Nanobody Mutations at the Surface of Spore Protein SP21

The target is spore protein SP21 from Myxococcota, or possibly one domain of it. Its binding site lies mainly on strands, where hydrophobic side chains sit among acidic ones.

Target sequence: MSTQTSPQSTPASKTVVHPLVDVLESDSEFLLVADLPGVNKDALGITVNGGQLELEAETETLDYRRSFALGDDVDLDAVEAKLEFGVLEVHLPKRAEAQVRKVPIKG

Starting nanobody (VHH) sequence: QVQLQESGGGLVQPGGSLRLSCAASGFTLSDYTVYWVRQAPGEGREWVSVILRIGGKIYYADSVKGRFTIARDNVKNTLYLLMDSLKSDDTAVYYCAASAESGGRVDDLEHWGQGTQVTVSS

Computed backbone of the complex, before any changes:
């Protein structure tokens, strides 16, 4: 048996929760880390549309939803995500032209 | 009353090692995302290492990867930073900081220690 539904009669029977999230910024990327306990990869959707990153995920009882505005400095084609043990990492690399680069001095 | 107190800074030669400690009181470190942040003279603050409250995951800034190690002792409620292979560029005031949530900006972290000076000089 593949799925379970809530015993309630409405389509929105699960509780919608904004997951806990931390964002780390480095010179080369933004790293978004979200707490999604109980979520499997098959129940996780991450989309980038119109400068928004949208996170949707579910368990049997919860729907996780959160959206993030992405700045122009993010390389949308290089976004990667990894889910392990209920913790989602989203790597949002900065475009090369938006990065501060130290010029090496040879000698 | 939330307090963070750093110790262990000092003068060290290039290639040397130091261990910083941060004792926390008034809260439990494992309930917070905890950071080591440094500020070199005339520069902004930058995080160098973090333990997230989310999954206890550990991250390092690229400039210190492979050289610095963060650890948390939940019994002593103390955060550590082991710094190896120190370079002159590591010279800075090192702060311990903690926040329940962060928007990615170091300057917005909720709780800060007073800082401890690390100087790497021959």
């Amino acid at each position: 048996m593949s799925t379970q539904t809530s015993p309630q009669s409405t389509p929105a029977s699960k509780t919608v929760v904004h997951p806990l999230v931390d964002v780390l910024e480095s010179d080369s990327e933004f790293l978004l880390v979200a707490d999604l306990p109980g979520v499997n990869k098959d129940a996780l959707g991450i989309t980038v549309n119109g400068g928004q990153l949208e996170l949707e995920a579910e368990t049997e009882t919860l729907d996780y939803r959160r959206s993030f505005a992405l700045g122009d400095d993010v390389d949308l084609d290089a976004v990667e995500a990894k889910l392990e043990f209920g913790v989602l990492e989203v790597h949002l690399p900065k475009r090369a032209e938006a990065q501060v680069r130290k010029v090496p001095i040879k000698g | 009353q939330v307090q963070l107190q750093e110790s262990g800074g000092g003068l060290v030669q290039p290639g040397g090692s130091l261990r910083l400690s941060c004792a926390a009181s008034g809260f439990t470190l494992s309930d917070y995302t905890v950071y080591w942040v440094r500020q070199a003279p005339g520069e902004g603050r930058e995080w160098v290492s973090v333990i997230l409250r989310i999954g206890g995951k550990i991250y390092y800034a690229d400039s210190v990867k492979g050289r610095f190690t963060i650890a948390r002792d939940n019994v002593k409620n103390t955060l550590y930073l082991l710094m190896d292979s120190l370079k002159s560029d590591d010279t800075a005031v090192y702060y311990c900081a903690a926040s329940a949530e962060s928007g990615g900006r170091v300057d917005d972290l909720e709780h800060w220690g007073q800082g401890t000076q690390v100087t790497v000089s021959s």

All structures and outcomes here are computed, coming from predicted complexes and ratings of their interfaces, with nothing measured. Residues are numbered sequentially along each chain, without an antibody numbering scheme, and every mutation is in the binder.

1. Q: In CDR2, binder Tyr59 lies against target Leu24, Leu31 and Glu89 and hydrogen-bonds to Glu89. In CDR3, Glu101 grazes target Asp22, and Gly104 grazes target Val23 and Glu25. What do p.Tyr59Asp, p.Glu101Arg and p.Gly104Ile do together? A: The design scores far below the starting nanobody, which remains the running best. The binder cannot be placed reliably. Losing the aromatic ring may contribute, but the mutations' effects cannot be separated.

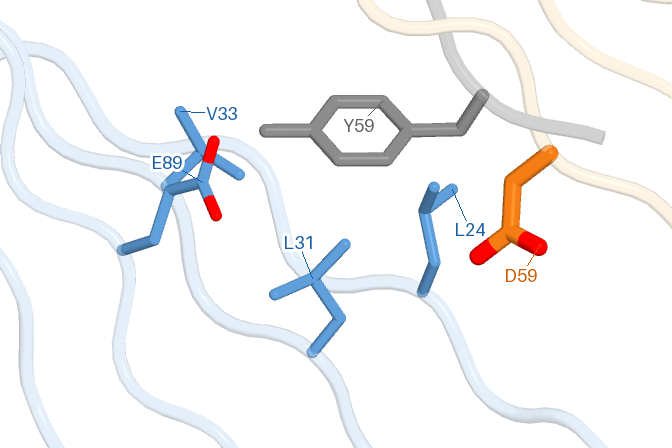
Mutation p.Tyr59Asp, with the old side chain in gray, the new one in orange, and target Leu24, Leu31, Val33 and Glu89 in blue. Dashes in these pictures mark polar contacts in a single prediction; the discussion ignores those that don't recur across predictions.

2. Q: Binder Leu52, in CDR2, rests on target Asp22 and Val33. How does p.Leu52Tyr fare? A: It is predicted to destabilize the complex greatly. No dependable binding arrangement emerges, perhaps because tyrosine is too bulky for the space leucine fills.

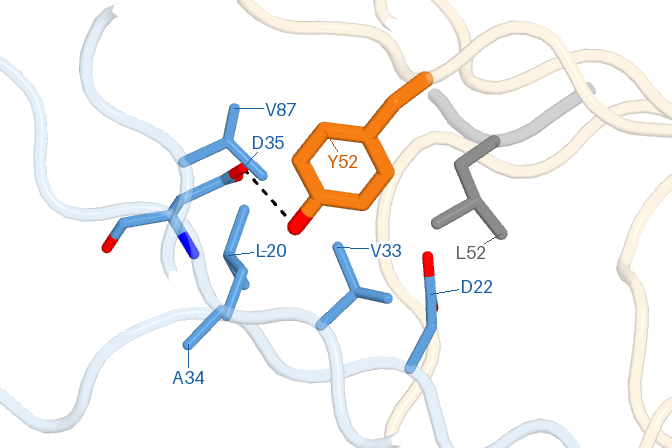
Mutation p.Leu52Tyr among target residues including Asp22 and Val33.

3. Q: Binder Thr33 in CDR1 hydrogen-bonds to target Asp22, Arg53 in CDR2 forms a salt bridge with it, and Ser102 in CDR3 brushes target Val21, Asp22 and Val23. What follows from p.Thr33Tyr, p.Arg53Glu and p.Ser102Ala? A: By the model, this design is much less likely to bind than the running best, and its placement is uncertain. Reversing a charge beside target Asp22 is a plausible cause, though it is not tested alone.

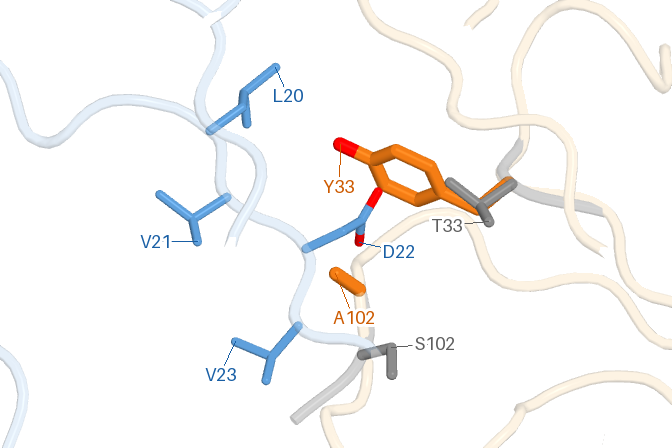
Mutations p.Ser102Ala and p.Thr33Tyr laid onto the earlier design's pose, with target Leu20 through Val23.

4. Q: Binder Lys57 in CDR2 leans on target Val87 and forms a salt bridge with target Glu89. Binder Thr33 hydrogen-bonds to target Asp22, which binder Glu101 only skims. What is the effect of p.Thr33Ser, p.Lys57His and p.Glu101Asp? A: The modelled interface deteriorates, leaving no trustworthy contacts to inspect. Histidine is shorter than lysine and mostly neutral, so a lost salt bridge is one possible contributor.

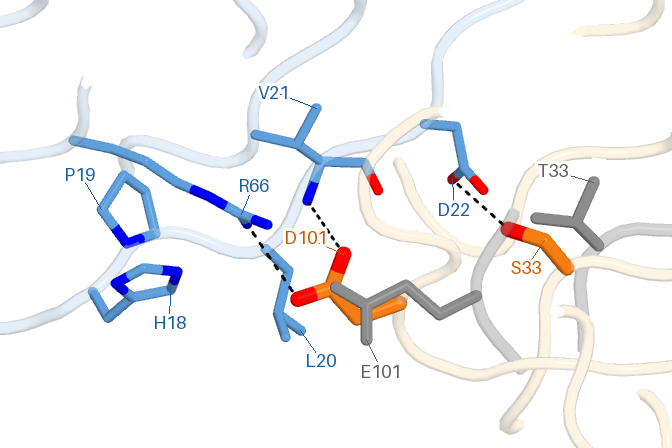
Mutations p.Glu101Asp and p.Thr33Ser, with target His18 through Asp22 and Arg66.

5. Q: Binder Tyr59 covers target Leu24, Leu31 and Glu89, while binder Glu101 and Ser102 make glancing contact around target Asp22. How do p.Tyr59Asn, p.Glu101Asp and p.Ser102Tyr fare? A: Together they score far below the running best, and the binder's position is unresolved. Removing one ring could cost packing, and adding another could crowd CDR3.

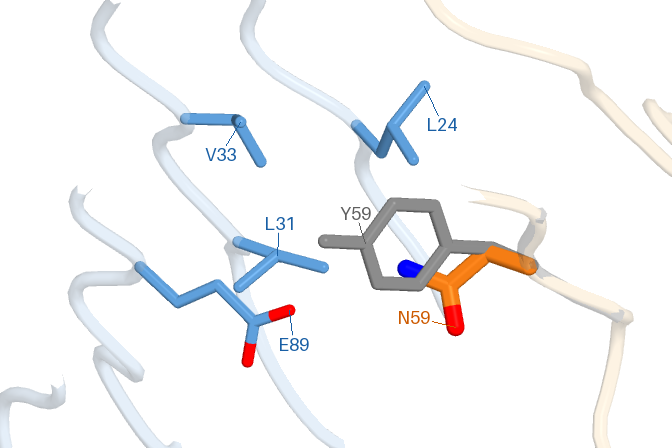
Mutation p.Tyr59Asn laid onto the earlier design's pose, with target Leu24, Leu31, Val33 and Glu89.

6. Q: Binder Ile54, in CDR2, nestles among target Leu20, Val21, Val33, Ala34, Asp35 and Val87. What does p.Ile54Leu do? A: The modelled interface deteriorates sharply, and the prediction settles on no reliable complex. Leucine matches isoleucine in size but branches farther from the backbone, so this spot probably selects for shape as well as hydrophobicity.

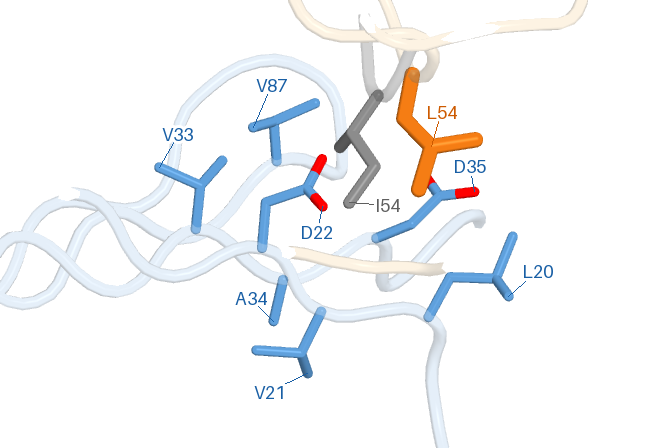
Mutation p.Ile54Leu laid onto the earlier design's pose, with target residues including Leu20, Val33 and Val87.

7. Q: Binder Tyr59 contacts target Leu24 and Leu31 and hydrogen-bonds to target Glu89. What happens with p.Tyr59Asp alone? A: It is predicted to destabilize the complex. The new geometry is uncertain, but aspartate presumably leaves the leucines uncovered and brings negative charge toward the glutamate.

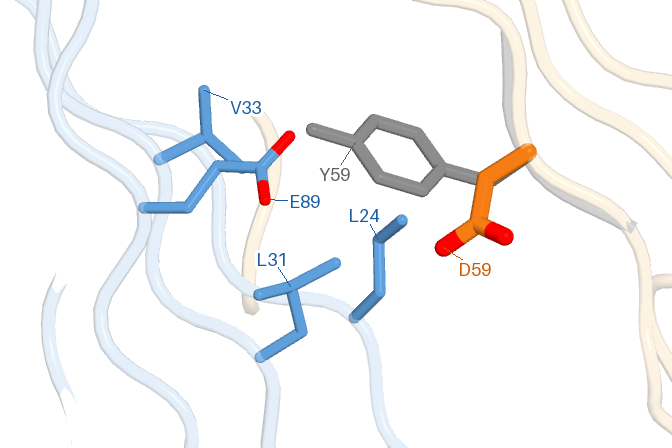
Mutation p.Tyr59Asp laid onto the earlier design's pose, with target Leu24, Leu31, Val33 and Glu89.

8. Q: Binder Glu101 only just reaches target Asp22. How does p.Glu101Gln compare? A: It scores about level with the running best and is not kept. Glutamine makes no consistent target contact, suggesting that the negative charge here matters little.

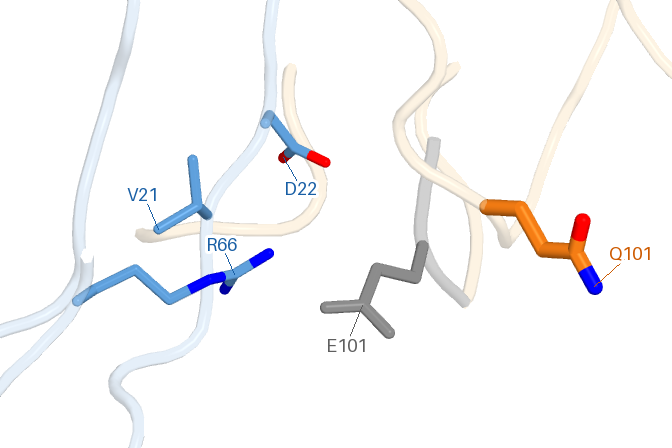
Mutation p.Glu101Gln, with target Val21, Asp22 and Arg66.

9. Q: Binder Thr33 hydrogen-bonds to target Asp22. What is the effect of p.Thr33Asn? A: The modelled interface improves, making this design the running best. Asparagine keeps the bond, and the backbone of binder Ser102 gains hydrogen bonds to target Asp22 and the backbone of target Val23. The benefit may therefore be indirect, with CDR3 settling against the target strand.

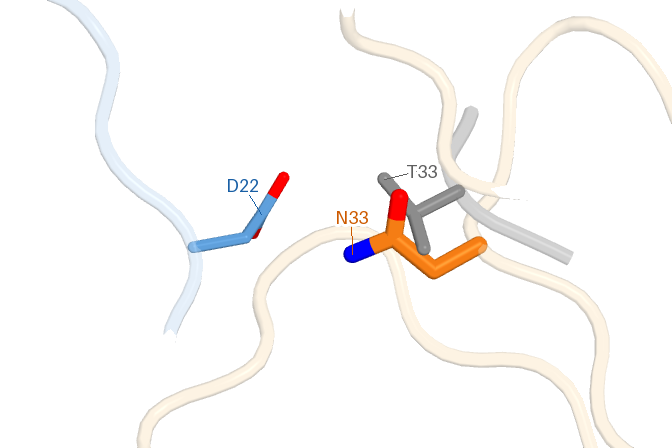
Mutation p.Thr33Asn beside target Asp22.

10. Q: Binder Asn33 hydrogen-bonds to target Asp22, whereas Val34 in CDR1 and Asp107 in CDR3 have no lasting target contact. What comes of p.Asn33Asp, p.Val34Thr and p.Asp107Glu? A: The design scores above the running best, and all three mutations carry forward. Binder Asp33 now sits near the like-charged target Asp22, and the other two residues still make no regular contact. The contacts do not explain the gain.

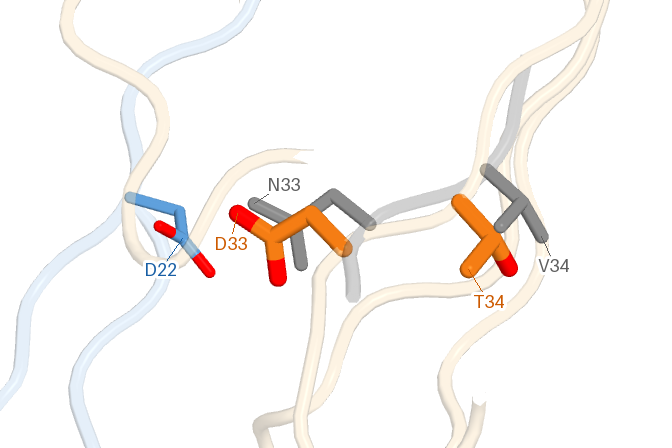
Mutations p.Asn33Asp and p.Val34Thr, with target Asp22.

11. Q: Binder Gly55, in CDR2, lightly touches target Val87. What does p.Gly55Arg do? A: It is predicted to stabilize the complex and joins the running best. Arginine forms a salt bridge with target Asp35, hydrogen-bonds to the backbone of target Phe85 and lies along target Val87. Its long chain and positive tip seem to suit this mix of nonpolar and acidic surface.

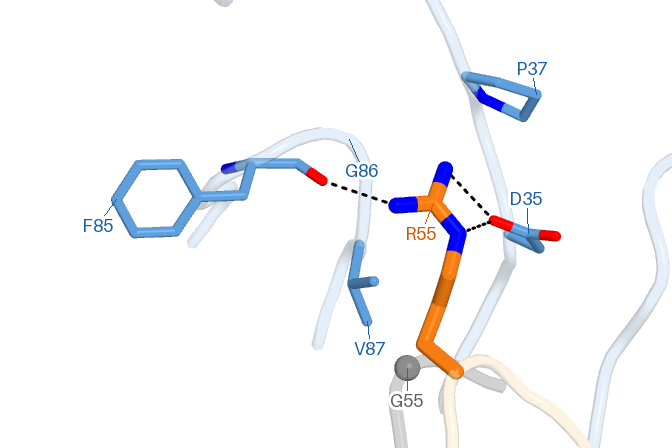
Mutation p.Gly55Arg, with target Asp35, Pro37, Phe85, Gly86 and Val87.

12. Q: Binder Gly104 now shares a backbone-to-backbone hydrogen bond with target Val23. How does p.Gly104Arg fare? A: Binding becomes much less likely, by the model. Arginine finds no steady partner, and binder Ser102 loses its backbone bonds to target Asp22 and Val23. Glycine's small size or flexibility probably lets CDR3 lie against the strand.

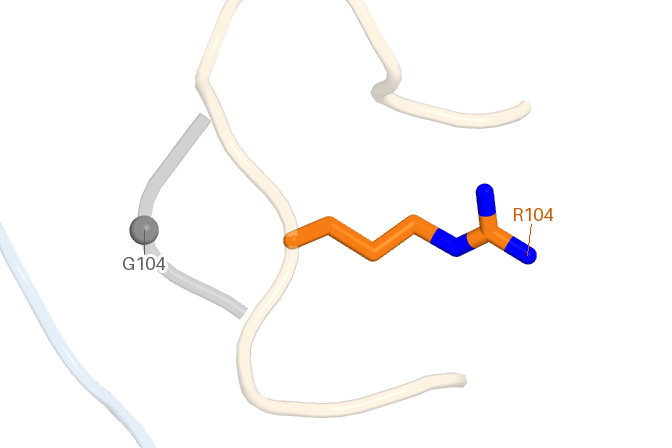
Mutation p.Gly104Arg, with the old binder laid onto the new pose and no target residue near enough to draw.

13. Q: Binder Tyr35 in CDR1 presses on target Leu24. Binder Ser102 contacts and hydrogen-bonds to target Asp22, and both it and binder Gly104 pair with the backbone of target Val23. What follows from p.Tyr35Trp, p.Ser102Gly and p.Gly104Ser? A: This design scores far below the running best. Tryptophan still meets target Leu24, but both CDR3 positions keep only faint contact. Lost backbone pairing is a likely cause, though no single mutation can be blamed.

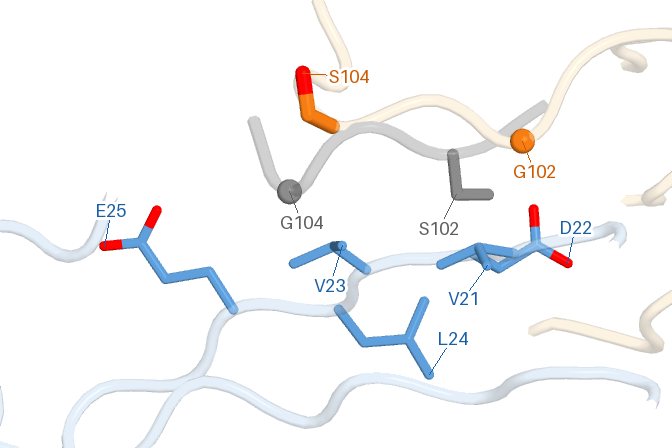
Mutations p.Ser102Gly and p.Gly104Ser, with target Val21 through Glu25.

14. Q: Binder Val50, in CDR2, sits against target Leu24. What is the effect of p.Val50Ile? A: The modelled interface deteriorates severely. Isoleucine still touches that leucine, but binder Tyr35 and framework Trp47 no longer do. The extra carbon may wedge it away from those rings.

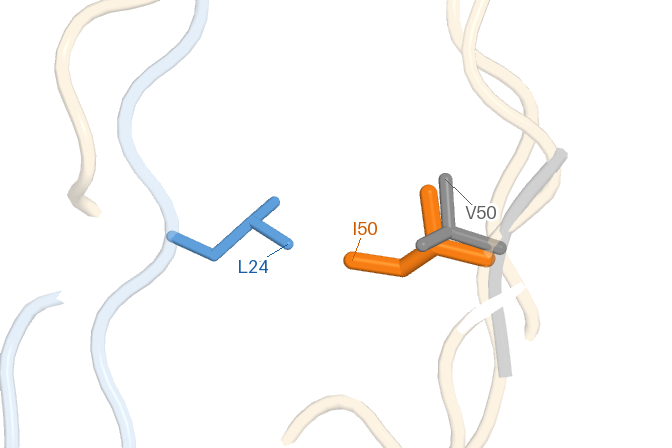
Mutation p.Val50Ile beside target Leu24.

15. Q: Binder Tyr59 now spans target Leu24, Leu31, Val33 and Glu89, hydrogen-bonding to the last. What happens with p.Tyr59Trp? A: Strong destabilization is predicted, with no convincing placement of the binder. Tryptophan is larger and lacks the hydroxyl. Since aspartate also loses here, both tyrosine's ring size and its hydroxyl may matter.

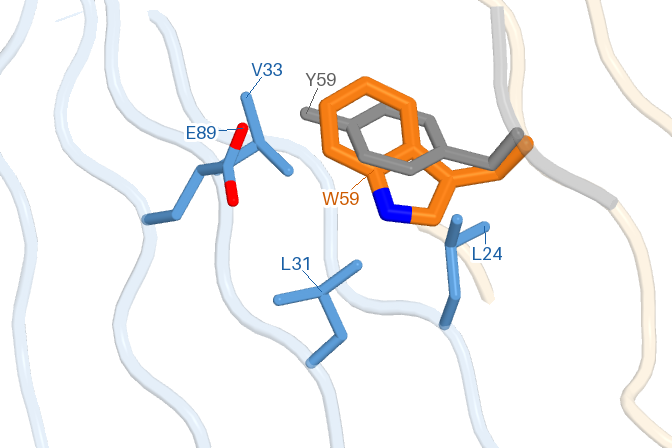
Mutation p.Tyr59Trp, with target Leu24, Leu31, Val33 and Glu89.

16. Q: Binder Asp33 lies close to target Asp22, another negative charge. How does p.Asp33Thr compare? A: It scores below the running best and is not kept. Threonine restores the hydrogen bond to target Asp22, and binder Leu52 gains contact with target Leu24, but binder Ser102 loses its hold on target Asp22 and Val23. As in design 9, position 33 appears to act through CDR3.

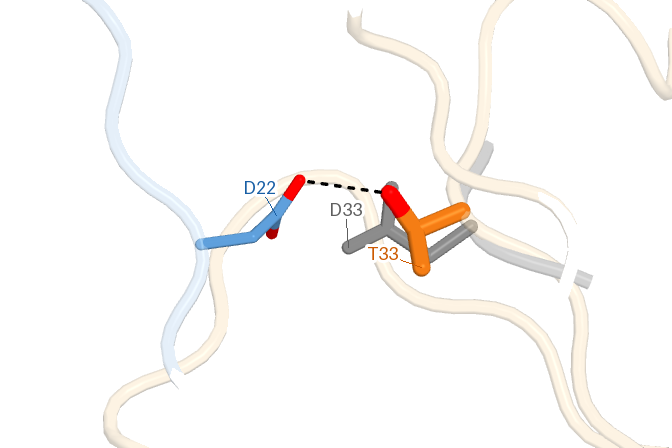
Mutation p.Asp33Thr beside target Asp22.

The overall best is design 11, which differs from the start by p.Thr33Asp, p.Val34Thr, p.Gly55Arg and p.Asp107Glu. It scores far above the start, and its interface is predicted with confidence.

Final sequence: QVQLQESGGGLVQPGGSLRLSCAASGFTLSDYDTYWVRQAPGEGREWVSVILRIRGKIYYADSVKGRFTIARDNVKNTLYLLMDSLKSDDTAVYYCAASAESGGRVEDLEHWGQGTQVTVSS

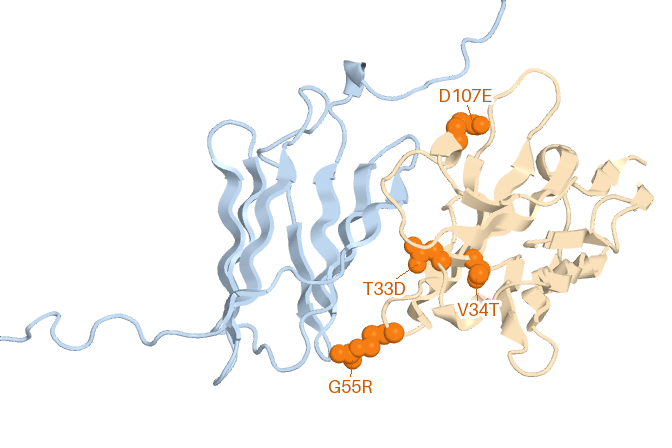
The whole final complex, with the target pale blue, the binder pale orange and side chains that differ from the start as orange spheres.

The predictions favor a binder whose CDR2 fits the target's hydrophobic strand face closely. Binder Val50 joins Tyr35 and Trp47 around target Leu24, binder Leu52 and Ile54 meet target Val33, and binder Tyr59 links the nonpolar patch to target Glu89. Long positive side chains suit the surrounding acids, with binder Arg53, Arg55 and Lys57 pairing with target Asp22, Asp35 and Glu89, respectively. The models also favor backbone pairing of binder Ser102 and Gly104 with target Val23, and asparagine or aspartate over threonine at binder position 33.

In the binder, the predictions argue against added bulk at positions 50 and 52, altered branching at 54, replacing Tyr59, and giving position 104 a side chain. Even a conservative swap can carry a large predicted cost where the packing is close.